Residue replacements in a minibinder against the fluoride channel FluC

The target was the fluoride-specific ion channel FluC from Bacillaceae.

Target sequence: MVEMIGTVAVGGFLGAISRYWLMQYIKTKIKSAMPIATLVINLSGSFLLGLTAGFQVNETLHLLFAVGFLGAYTTFSTLAVEAAELWKGKIRRIFYWYLFCSFGGGLLFAWLGYMAANIG

Starting binder sequence: SSAEADALVVIQMIFQQQDALRKAAQVAKRRREARKAEEGASEEEIAEEEAEDRFFLEMFQFPANIQLLGVIPMLLDRQRKLAQQ

The two are predicted to dock like this:
Amino acid sequence: MVEMIGTVAVGGFLGAISRYWLMQYIKTKIKSAMPIATLVINLSGSFLLGLTAGFQVNETLHLLFAVGFLGAYTTFSTLAVEAAELWKGKIRRIFYWYLFCSFGGGLLFAWLGYMAANIG
Amino acid sequence: SSAEADALVVIQMIFQQQDALRKAAQVAKRRREARKAEEGASEEEIAEEEAEDRFFLEMFQFPANIQLLGVIPMLLDRQRKLAQQ
């Protein structure tokens, strides 16, 4: 139990830092009504989740990456807040595309990562 | 165990989605209150806006649930493969 919590916490710390810096970087480079930074982060995180699961790594690495790192790296809170702002700002076309790309793309990329790991 | 680790992935997704819904609802509520205060919207107009915001929250939750249901078979396949080692 204590070892599991510590592993997840270390991974989570690193995941949160990675998300923060990547989000700031992308927001500096891309100005768009669609939240591209959140989309890139969550889709890349979905792919890495599938890849990690597909490699069937040991329990410690799985806790570190799938639960800890990717749990903090991906951000459903930011996705939801950005979706709410699109809805309230009446940018409904982008709202629907954002949801479709986020969740449809997330599911697709998770399975692509899983299948890619199983090819090797 | 590896089954416990996979269960934590699913549980974490559920908690993150619920937290996200709560925060999205808070954003919608703050925007409604600001409109009422700044634009003088009637109580009827605010109630209609609240109904639209409930629709938005349902639209967000539906694909989130579908994504979760898609990830579970992947993790079950992972557990099956681990059992064969």
């Amino acid at each position: 139990m204590v070892e599991m919590i510590g592993t997840v916490a270390v991974g989570g710390f690193l995941g949160a830092i990675s998300r923060y810096w990547l989000m700031q970087y992308i927001k500096t480079k891309i100005k768009s009504a669609m939240p591209i930074a959140t989309l890139v982060i969550n889709l890349s995180g979905s792919f890495l989740l599938g890849l990690t699961a597909g490699f069937q790594v040991n329990e410690t690495l799985h806790l570190l990456f799938a639960v800890g790192f990717l749990g903090a790296y991906t951000t459903f809170s930011t996705l939801a807040v950005e979706a709410a702002e699109l809805w309230k700002g009446k940018i409904r076309r982008i709202f629907y595309w954002y949801l479709f790309c986020s969740f449809g793309g997330g599911l697709l990329f998770a399975w692509l990562g899983y299948m890619a790991a199983n090819i090797g | 165990s590896s089954a416990e680790a996979d269960a934590l992935v699913v549980i974490q997704m559920i908690f993150q989605q619920q937290d996200a819904l709560r925060k999205a609802a808070q954003v919608a509520k703050r925007r409604r209150e600001a409109r009422k205060a700044e634009e003088g919207a009637s109580e009827e107009e605010i109630a209609e806006e609240e109904a639209e915001d409930r629709f938005f929250l349902e639209m967000f939750q539906f694909p989130a649930n579908i994504q979760l249901l898609g990830v579970i078979p992947m993790l079950l396949d992972r557990q099956r493969k681990l059992a064969q080692q």

All structures and effects described here were computed from models of the binding interface, not measured.

The first mutant combined A28L, F56A and K81R, and its predicted binding was stronger than the starting design's. Binder A28 had only grazed target K88, whereas the longer leucine packed against A84 and K88. F56A gave up packing on target A83, A84 and F95 but kept W87. Binder R81 rested on target N118, without the lysine's hydrogen bond there or its contact with Q56. No single replacement could be credited, and all three went into the reference, the best design so far.

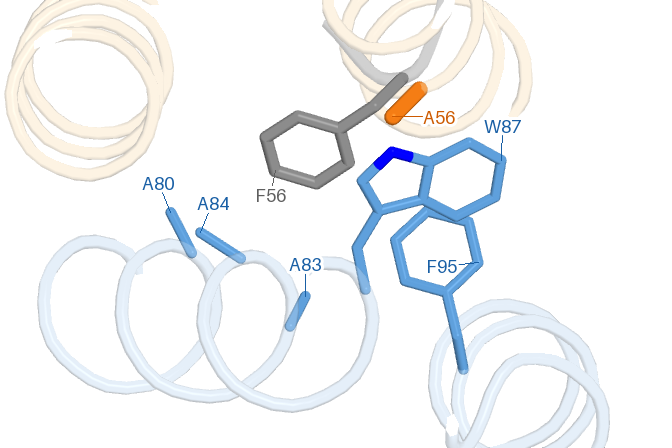
F56A near target A83, A84, W87 and F95, with the old side chain in gray, the new one in orange and target residues in blue. Only one of the repeated predictions is pictured each time, with dashes for its possible hydrogen bonds; some don't hold up in repeat predictions, and the text doesn't count them.

With Q12D, L28M and L82F, the modelled interaction got much weaker. On binder helix 1, Q12 had hydrogen-bonded to the backbone of target V67. The shorter aspartate kept only the packing, and it cannot normally donate a hydrogen bond. Binder M28 traded target K88 for V81, while F82 scarcely reached Q56. Binder D19 and K23 also lost their hydrogen bonds to target S77, suggesting that the helix had shifted.

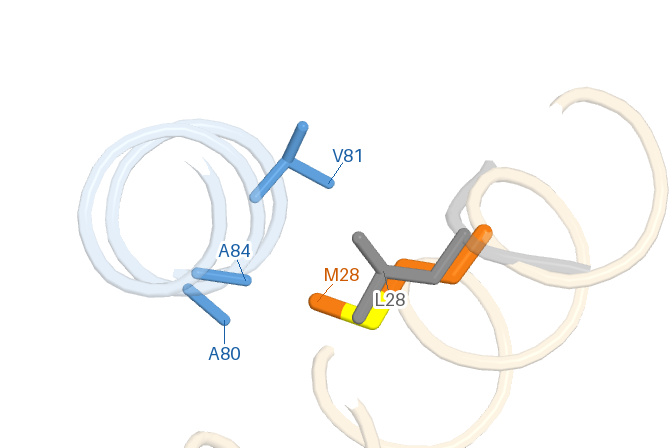
L28M near target V81 and A84, with the old binder laid onto the new pose.

A5Y alone weakened predicted binding. Near the start of helix 1, the alanine had packed on target L63, and the tyrosine reached H62 as well. Farther along, however, the hydrogen bonds to target S77 disappeared, as did binder V27's contact with A84. The bulky ring may have nudged the whole helix out of its seat.

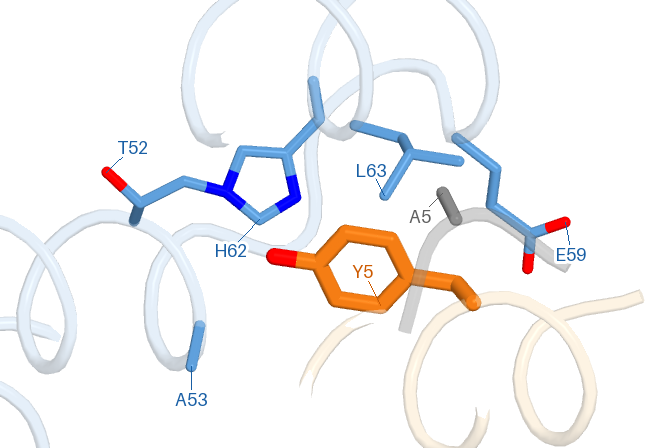
A5Y beside target H62 and L63.

E4R with M59F left predicted binding essentially unchanged, so neither was kept. Binder R4 turned a like-charge pairing with target E59 into a salt bridge and touched M4. On helix 2, F59 added target L99 to the methionine's contacts with F95 and Y96. Both looked favorable locally, but binder K23 lost its hydrogen bond to target S77, and the contacts did not settle why there was no net gain.

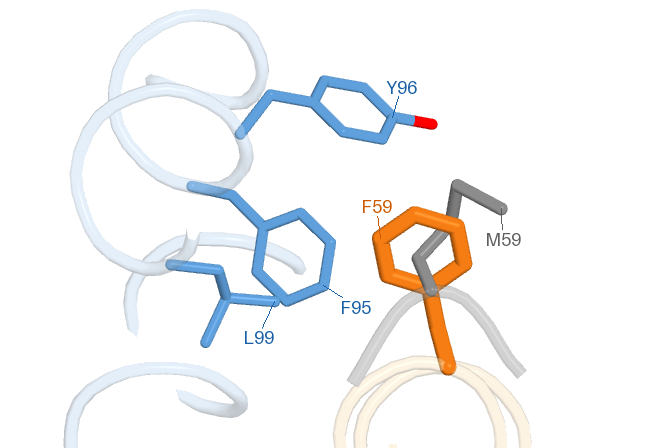
M59F beside target F95, Y96 and L99.

A24S made the modelled interaction weaker. Both side chains packed on target A80, but serine brought a hydroxyl to a nonpolar contact, which was probably a poor match. Binder Q16 gained a hydrogen bond to target T74, while the bonds from Q12 to the target's V67 backbone and from D19 and K23 to its S77 were lost.

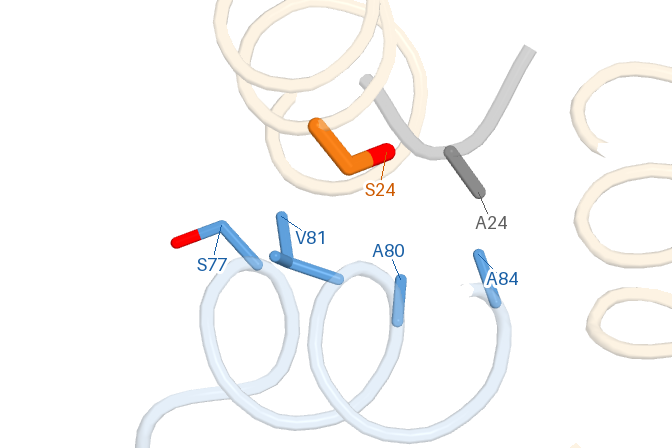
A24S facing target A80, with S77, V81 and A84 nearby.

For F60D with P63A, predicted binding was far weaker, and no reliable bound arrangement emerged. In the reference, binder F60 lay against target L79, A80, L99 and F103, and binder P63 also touched F103. Putting a small, charged aspartate on that hydrophobic patch was the likelier cause, although P63A could have contributed.

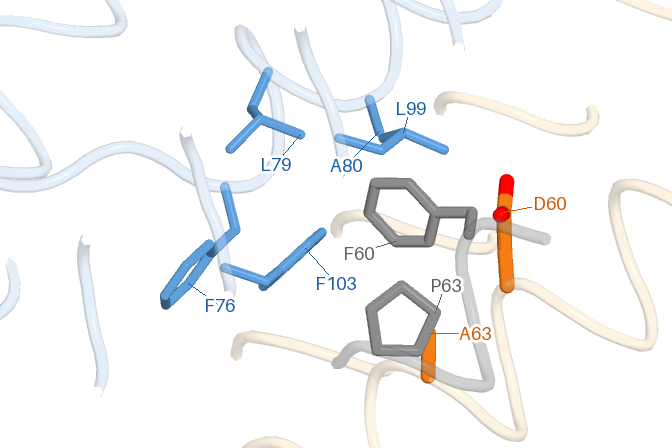
F60D and P63A near target L79, A80, L99 and F103, with the mutant laid onto the earlier design's pose.

Predicted binding was weaker with M74F. The binder's methionine had fitted among target G50, A110, W111 and Y114. Phenylalanine kept the aromatic partners and picked up A53, but lost G50 and A110, and the backbone hydrogen bond from binder G70 to target W111 went too. A flexible chain seemed to suit this site better than a rigid ring.

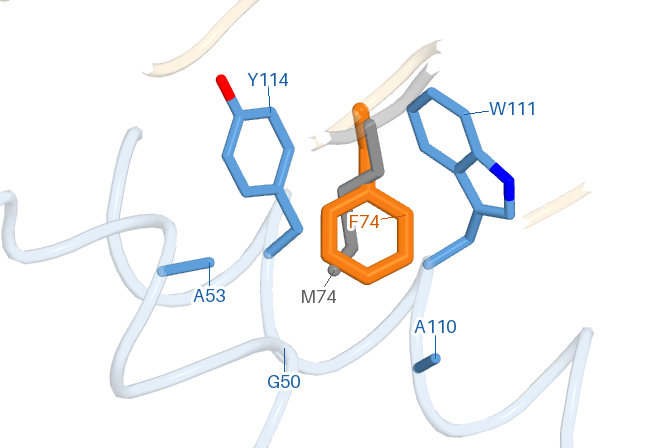
M74F among target G50, A53, A110, W111 and Y114.

G70V weakened the modelled interaction greatly, leaving the binder without a dependable placement. Binder G70 had hydrogen-bonded through its backbone to target W111. Having no side chain, glycine lets helices approach closely, and a branched valine plausibly blocked that approach.

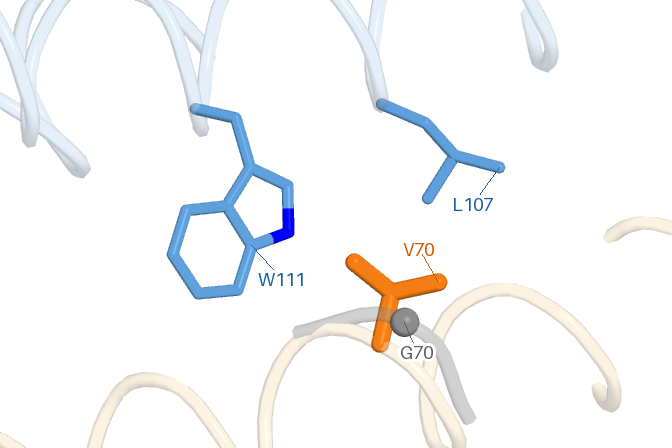
G70V next to target L107 and W111.

The mutant carrying Q12Y and E49W had much weaker predicted binding. Binder Y12 packed on target V67 and G71 but lacked the glutamine's hydrogen bond to the V67 backbone. Binder E49 had formed a salt bridge with target K88, whereas the tryptophan found no stable partner. The hydrogen bonds to target S77 vanished again. Either replacement could have been responsible, since each exchanged a specific polar interaction for bulk.

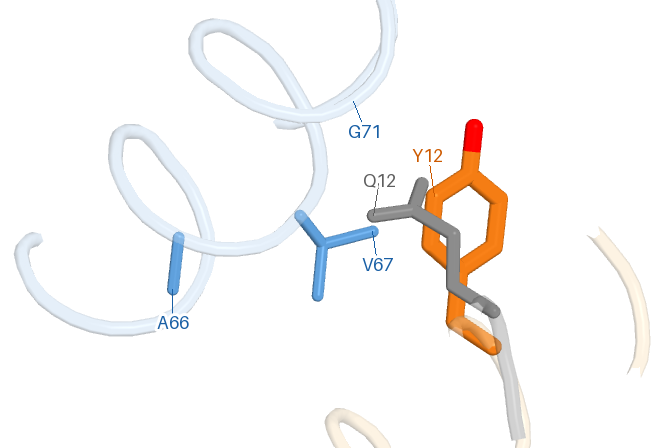
Q12Y beside target A66, V67 and G71.

A56F with D77E gave far weaker predicted binding and no trustworthy model of the complex. Binder A56 had touched target W87, and D77 had packed against and hydrogen-bonded to Y114. The starting design had accommodated F56, which cast suspicion on the extra length of glutamate. Still, the restored phenylalanine might have crowded the newer binder L28, as both had contacted target A84.

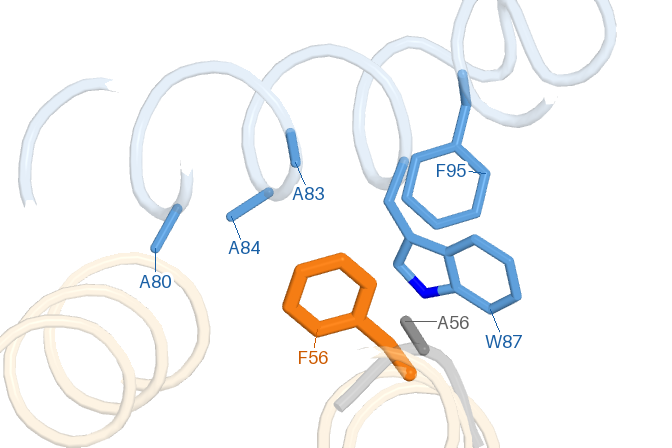
A56F near target A83, A84, W87 and F95.

The modelled interaction got weaker with P63Y and A64E. Both original binder residues had packed on target F103. The replacements kept that contact, and the tyrosine extended to L99, but the glutamate put a charge against a nonpolar ring. That mismatch, or the tyrosine's size, may explain why helix 1 lost its hydrogen bonds to target V67 and S77.

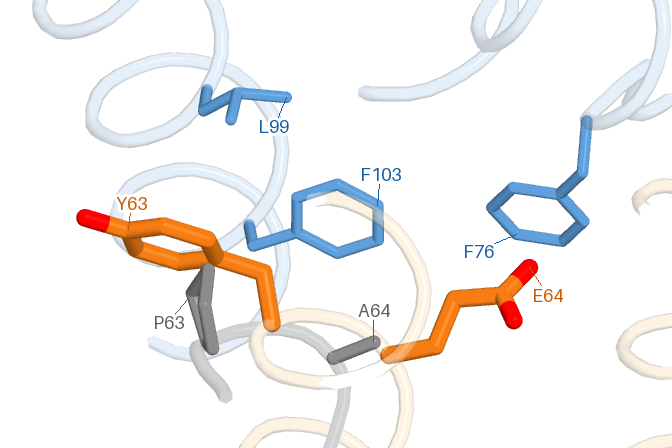
P63Y and A64E near target F76, L99 and F103.

Q12E together with A20V made predicted binding much weaker, and the binder could not be placed with confidence. Glutamate has nearly the shape of binder Q12 but lacks the amide donor that presumably served the target's V67 backbone. Binder A20 had sat against target F76, where valine may have been too wide. The two effects could not be separated.

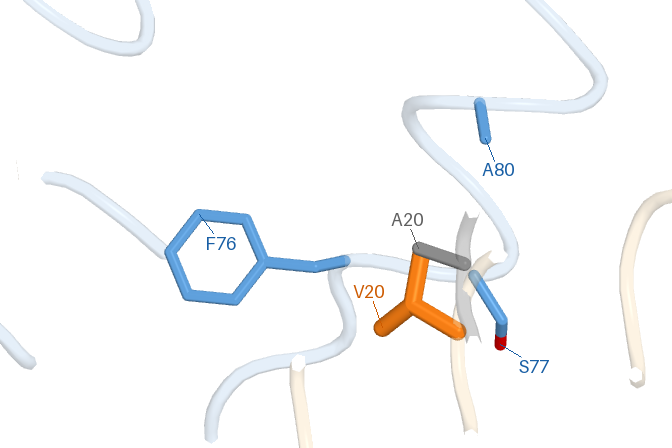
A20V near target F76, S77 and A80.

The combination of V9L, E49A and F60Q also yielded far weaker predicted binding, with no convincing bound structure. Binder V9 had only brushed target L49, H62, A66 and V67. The other replacements removed the group that formed a salt bridge with target K88 and the ring that covered L79, A80, L99 and F103. As with F60D, a polar residue on that patch was a plausible cause, though unproven.

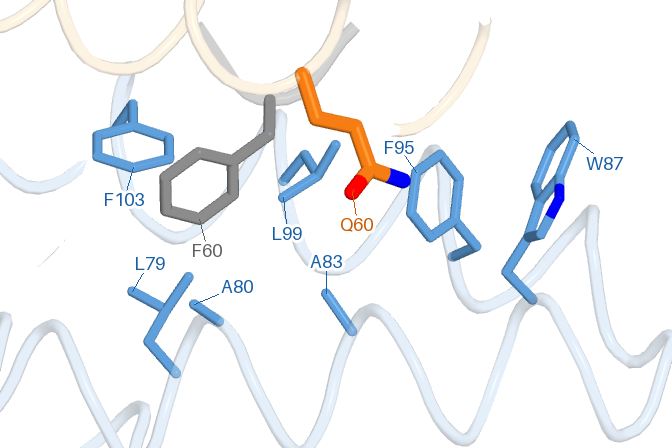
F60Q near target L79, A80, L99 and F103, with the mutant laid onto the earlier design's pose.

Q67H strengthened predicted binding and was carried into the reference. The binder's glutamine had packed on target F103 and L107. Histidine kept both and added G106, and elsewhere binder D53 regained its packing on target K88. A glycine leaves a shallow hollow on a helix surface, and the compact, flat ring probably filled it better.

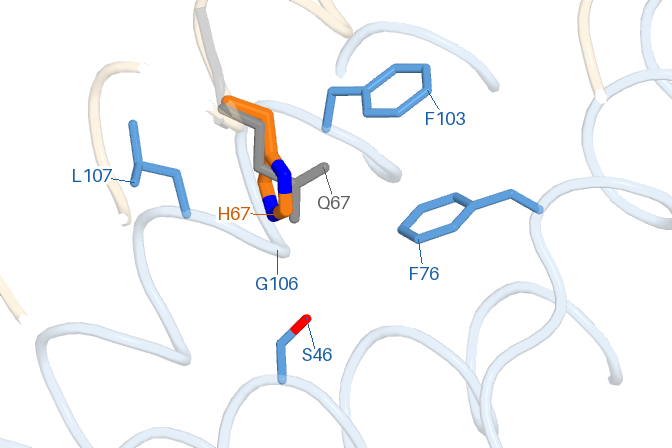
Q67H beside target F103, G106 and L107.

With E52V, the modelled interaction became much weaker. In the updated reference, binder E52 formed a salt bridge with target R92, while valine merely packed on K88. Helix 1 also lost contacts with target S77, A84 and K88. The acid likely helped anchor this end of the binder, a job that a nonpolar side chain could not do.

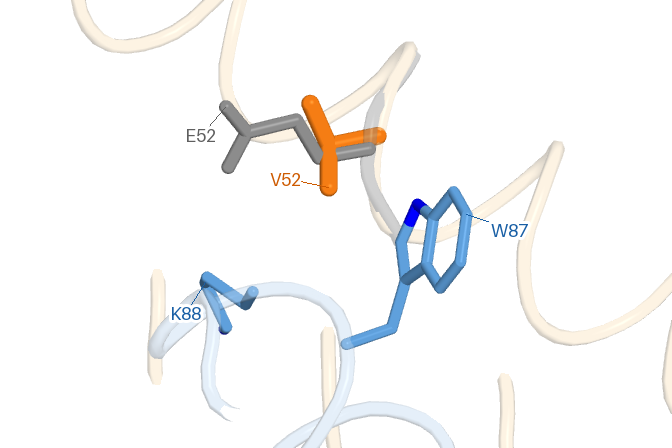
E52V near target W87 and K88, with the old binder laid onto the new pose.

V9L paired with P63L produced stronger predicted binding, and both joined the reference. Binder position 9 moved from target A66 to the larger hydrophobic side chains of L49 and V67. Binder L63 kept the proline's contact with target F103 and added L99. Leucine also suits a helix better than proline does. Reaching L99 was no guarantee, since the earlier tyrosine had done so too, and neither leucine was tested alone. Binder Q17 and F55 gained contacts with target F76 and Y96 respectively, outlasting a rearrangement that cost R31 its salt bridge to target E85 and M59 its aromatic partners.

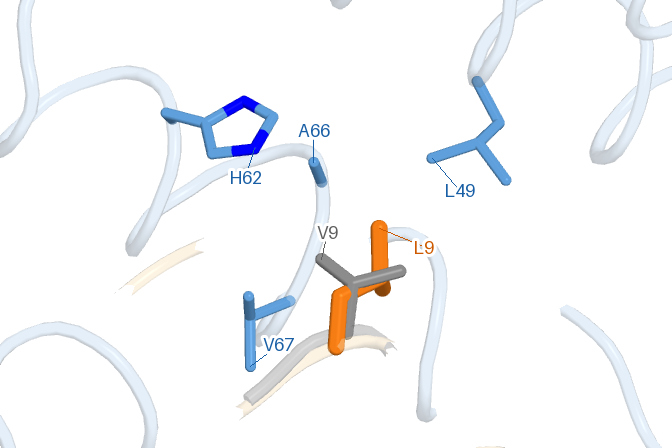
V9L near target L49, H62, A66 and V67.

L8I with P73R made no appreciable difference to predicted binding, and the reference stayed as it was. Binder I8 packed on target V67 just as leucine had. Binder R73 lay against target W111, which the proline had hardly reached, but that added contact brought no net benefit in this pairing.

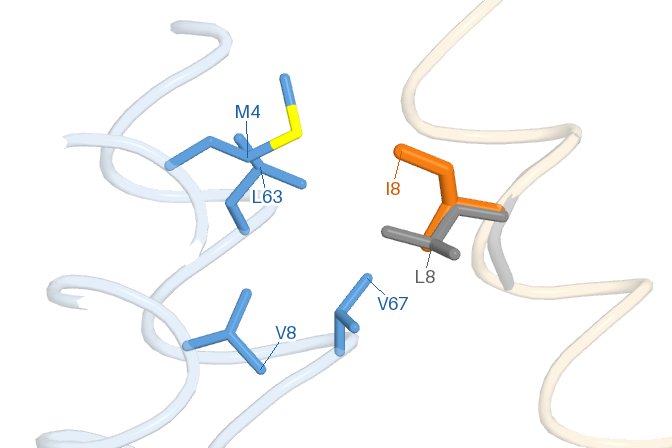
L8I near target M4, V8, L63 and V67.

Predicted binding was much weaker for L28I with E52G. Binder I28 kept target A84 but lost K88. Glycine at binder position 52 gave up the salt bridge to target R92, only skimmed W87 and may have loosened the helix. Binder Q17 also left target F76. The result agreed with E52V in pointing to the lost acid, although L28I may have added to it.

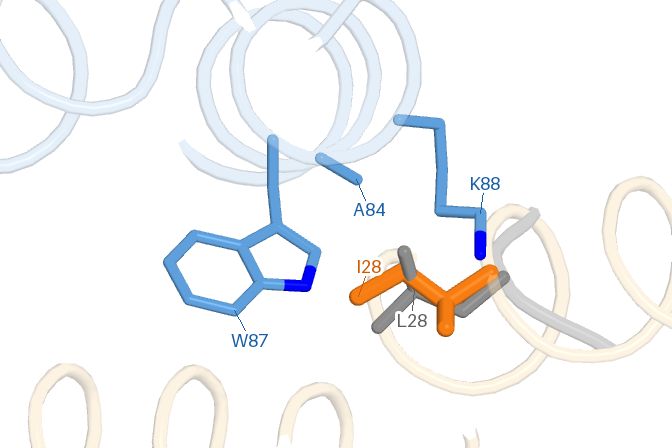
L28I near target A84, W87 and K88.

The best design overall was therefore the reference carrying V9L, A28L, F56A, P63L, Q67H and K81R, with a confidently modelled interface and far stronger predicted binding than the starting design.

Final binder sequence: SSAEADALLVIQMIFQQQDALRKAAQVLKRRREARKAEEGASEEEIAEEEAEDRFALEMFQFLANIHLLGVIPMLLDRQRRLAQQ

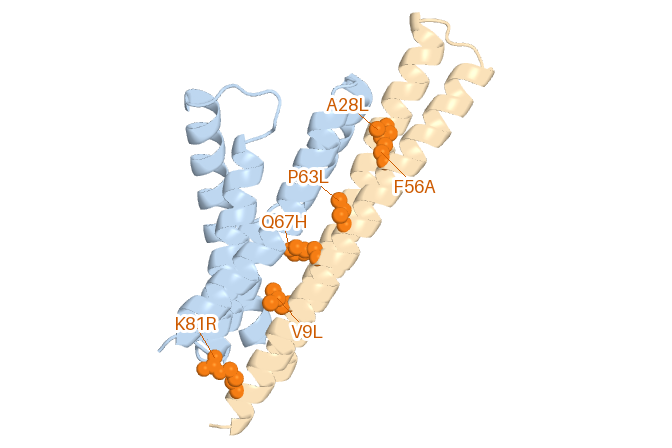
The whole final complex, with the target in pale blue, the binder in pale orange and the side chains that differ from the start as orange spheres.

For this target, the predictions favored well-fitted, largely nonpolar packing along binder helix 2: phenylalanine at 60 on target L79, A80, L99 and F103, histidine at 67 over G106, and flexible methionine at 74 by W111 and Y114. They also favored small residues where the chains came close, notably binder G70, A24 and A5. Leucines at binder 9, 28 and 63 and alanine at 56 belonged to the preferred combinations, though their individual contributions remained unknown.

Among polar residues, the predictions most clearly favored an acid at binder 52, facing target R92. With less certainty, they favored keeping binder Q12 at the target's V67 backbone, E49 at its K88 and D77 at its Y114. Binder D19's hydrogen bond to target S77 also seemed worth protecting, since many mutants with weaker predicted binding lacked it. The changes to avoid were bulk at tight contacts, polar groups on the hydrophobic patches, and extra local packing that came at the cost of hydrogen bonds elsewhere.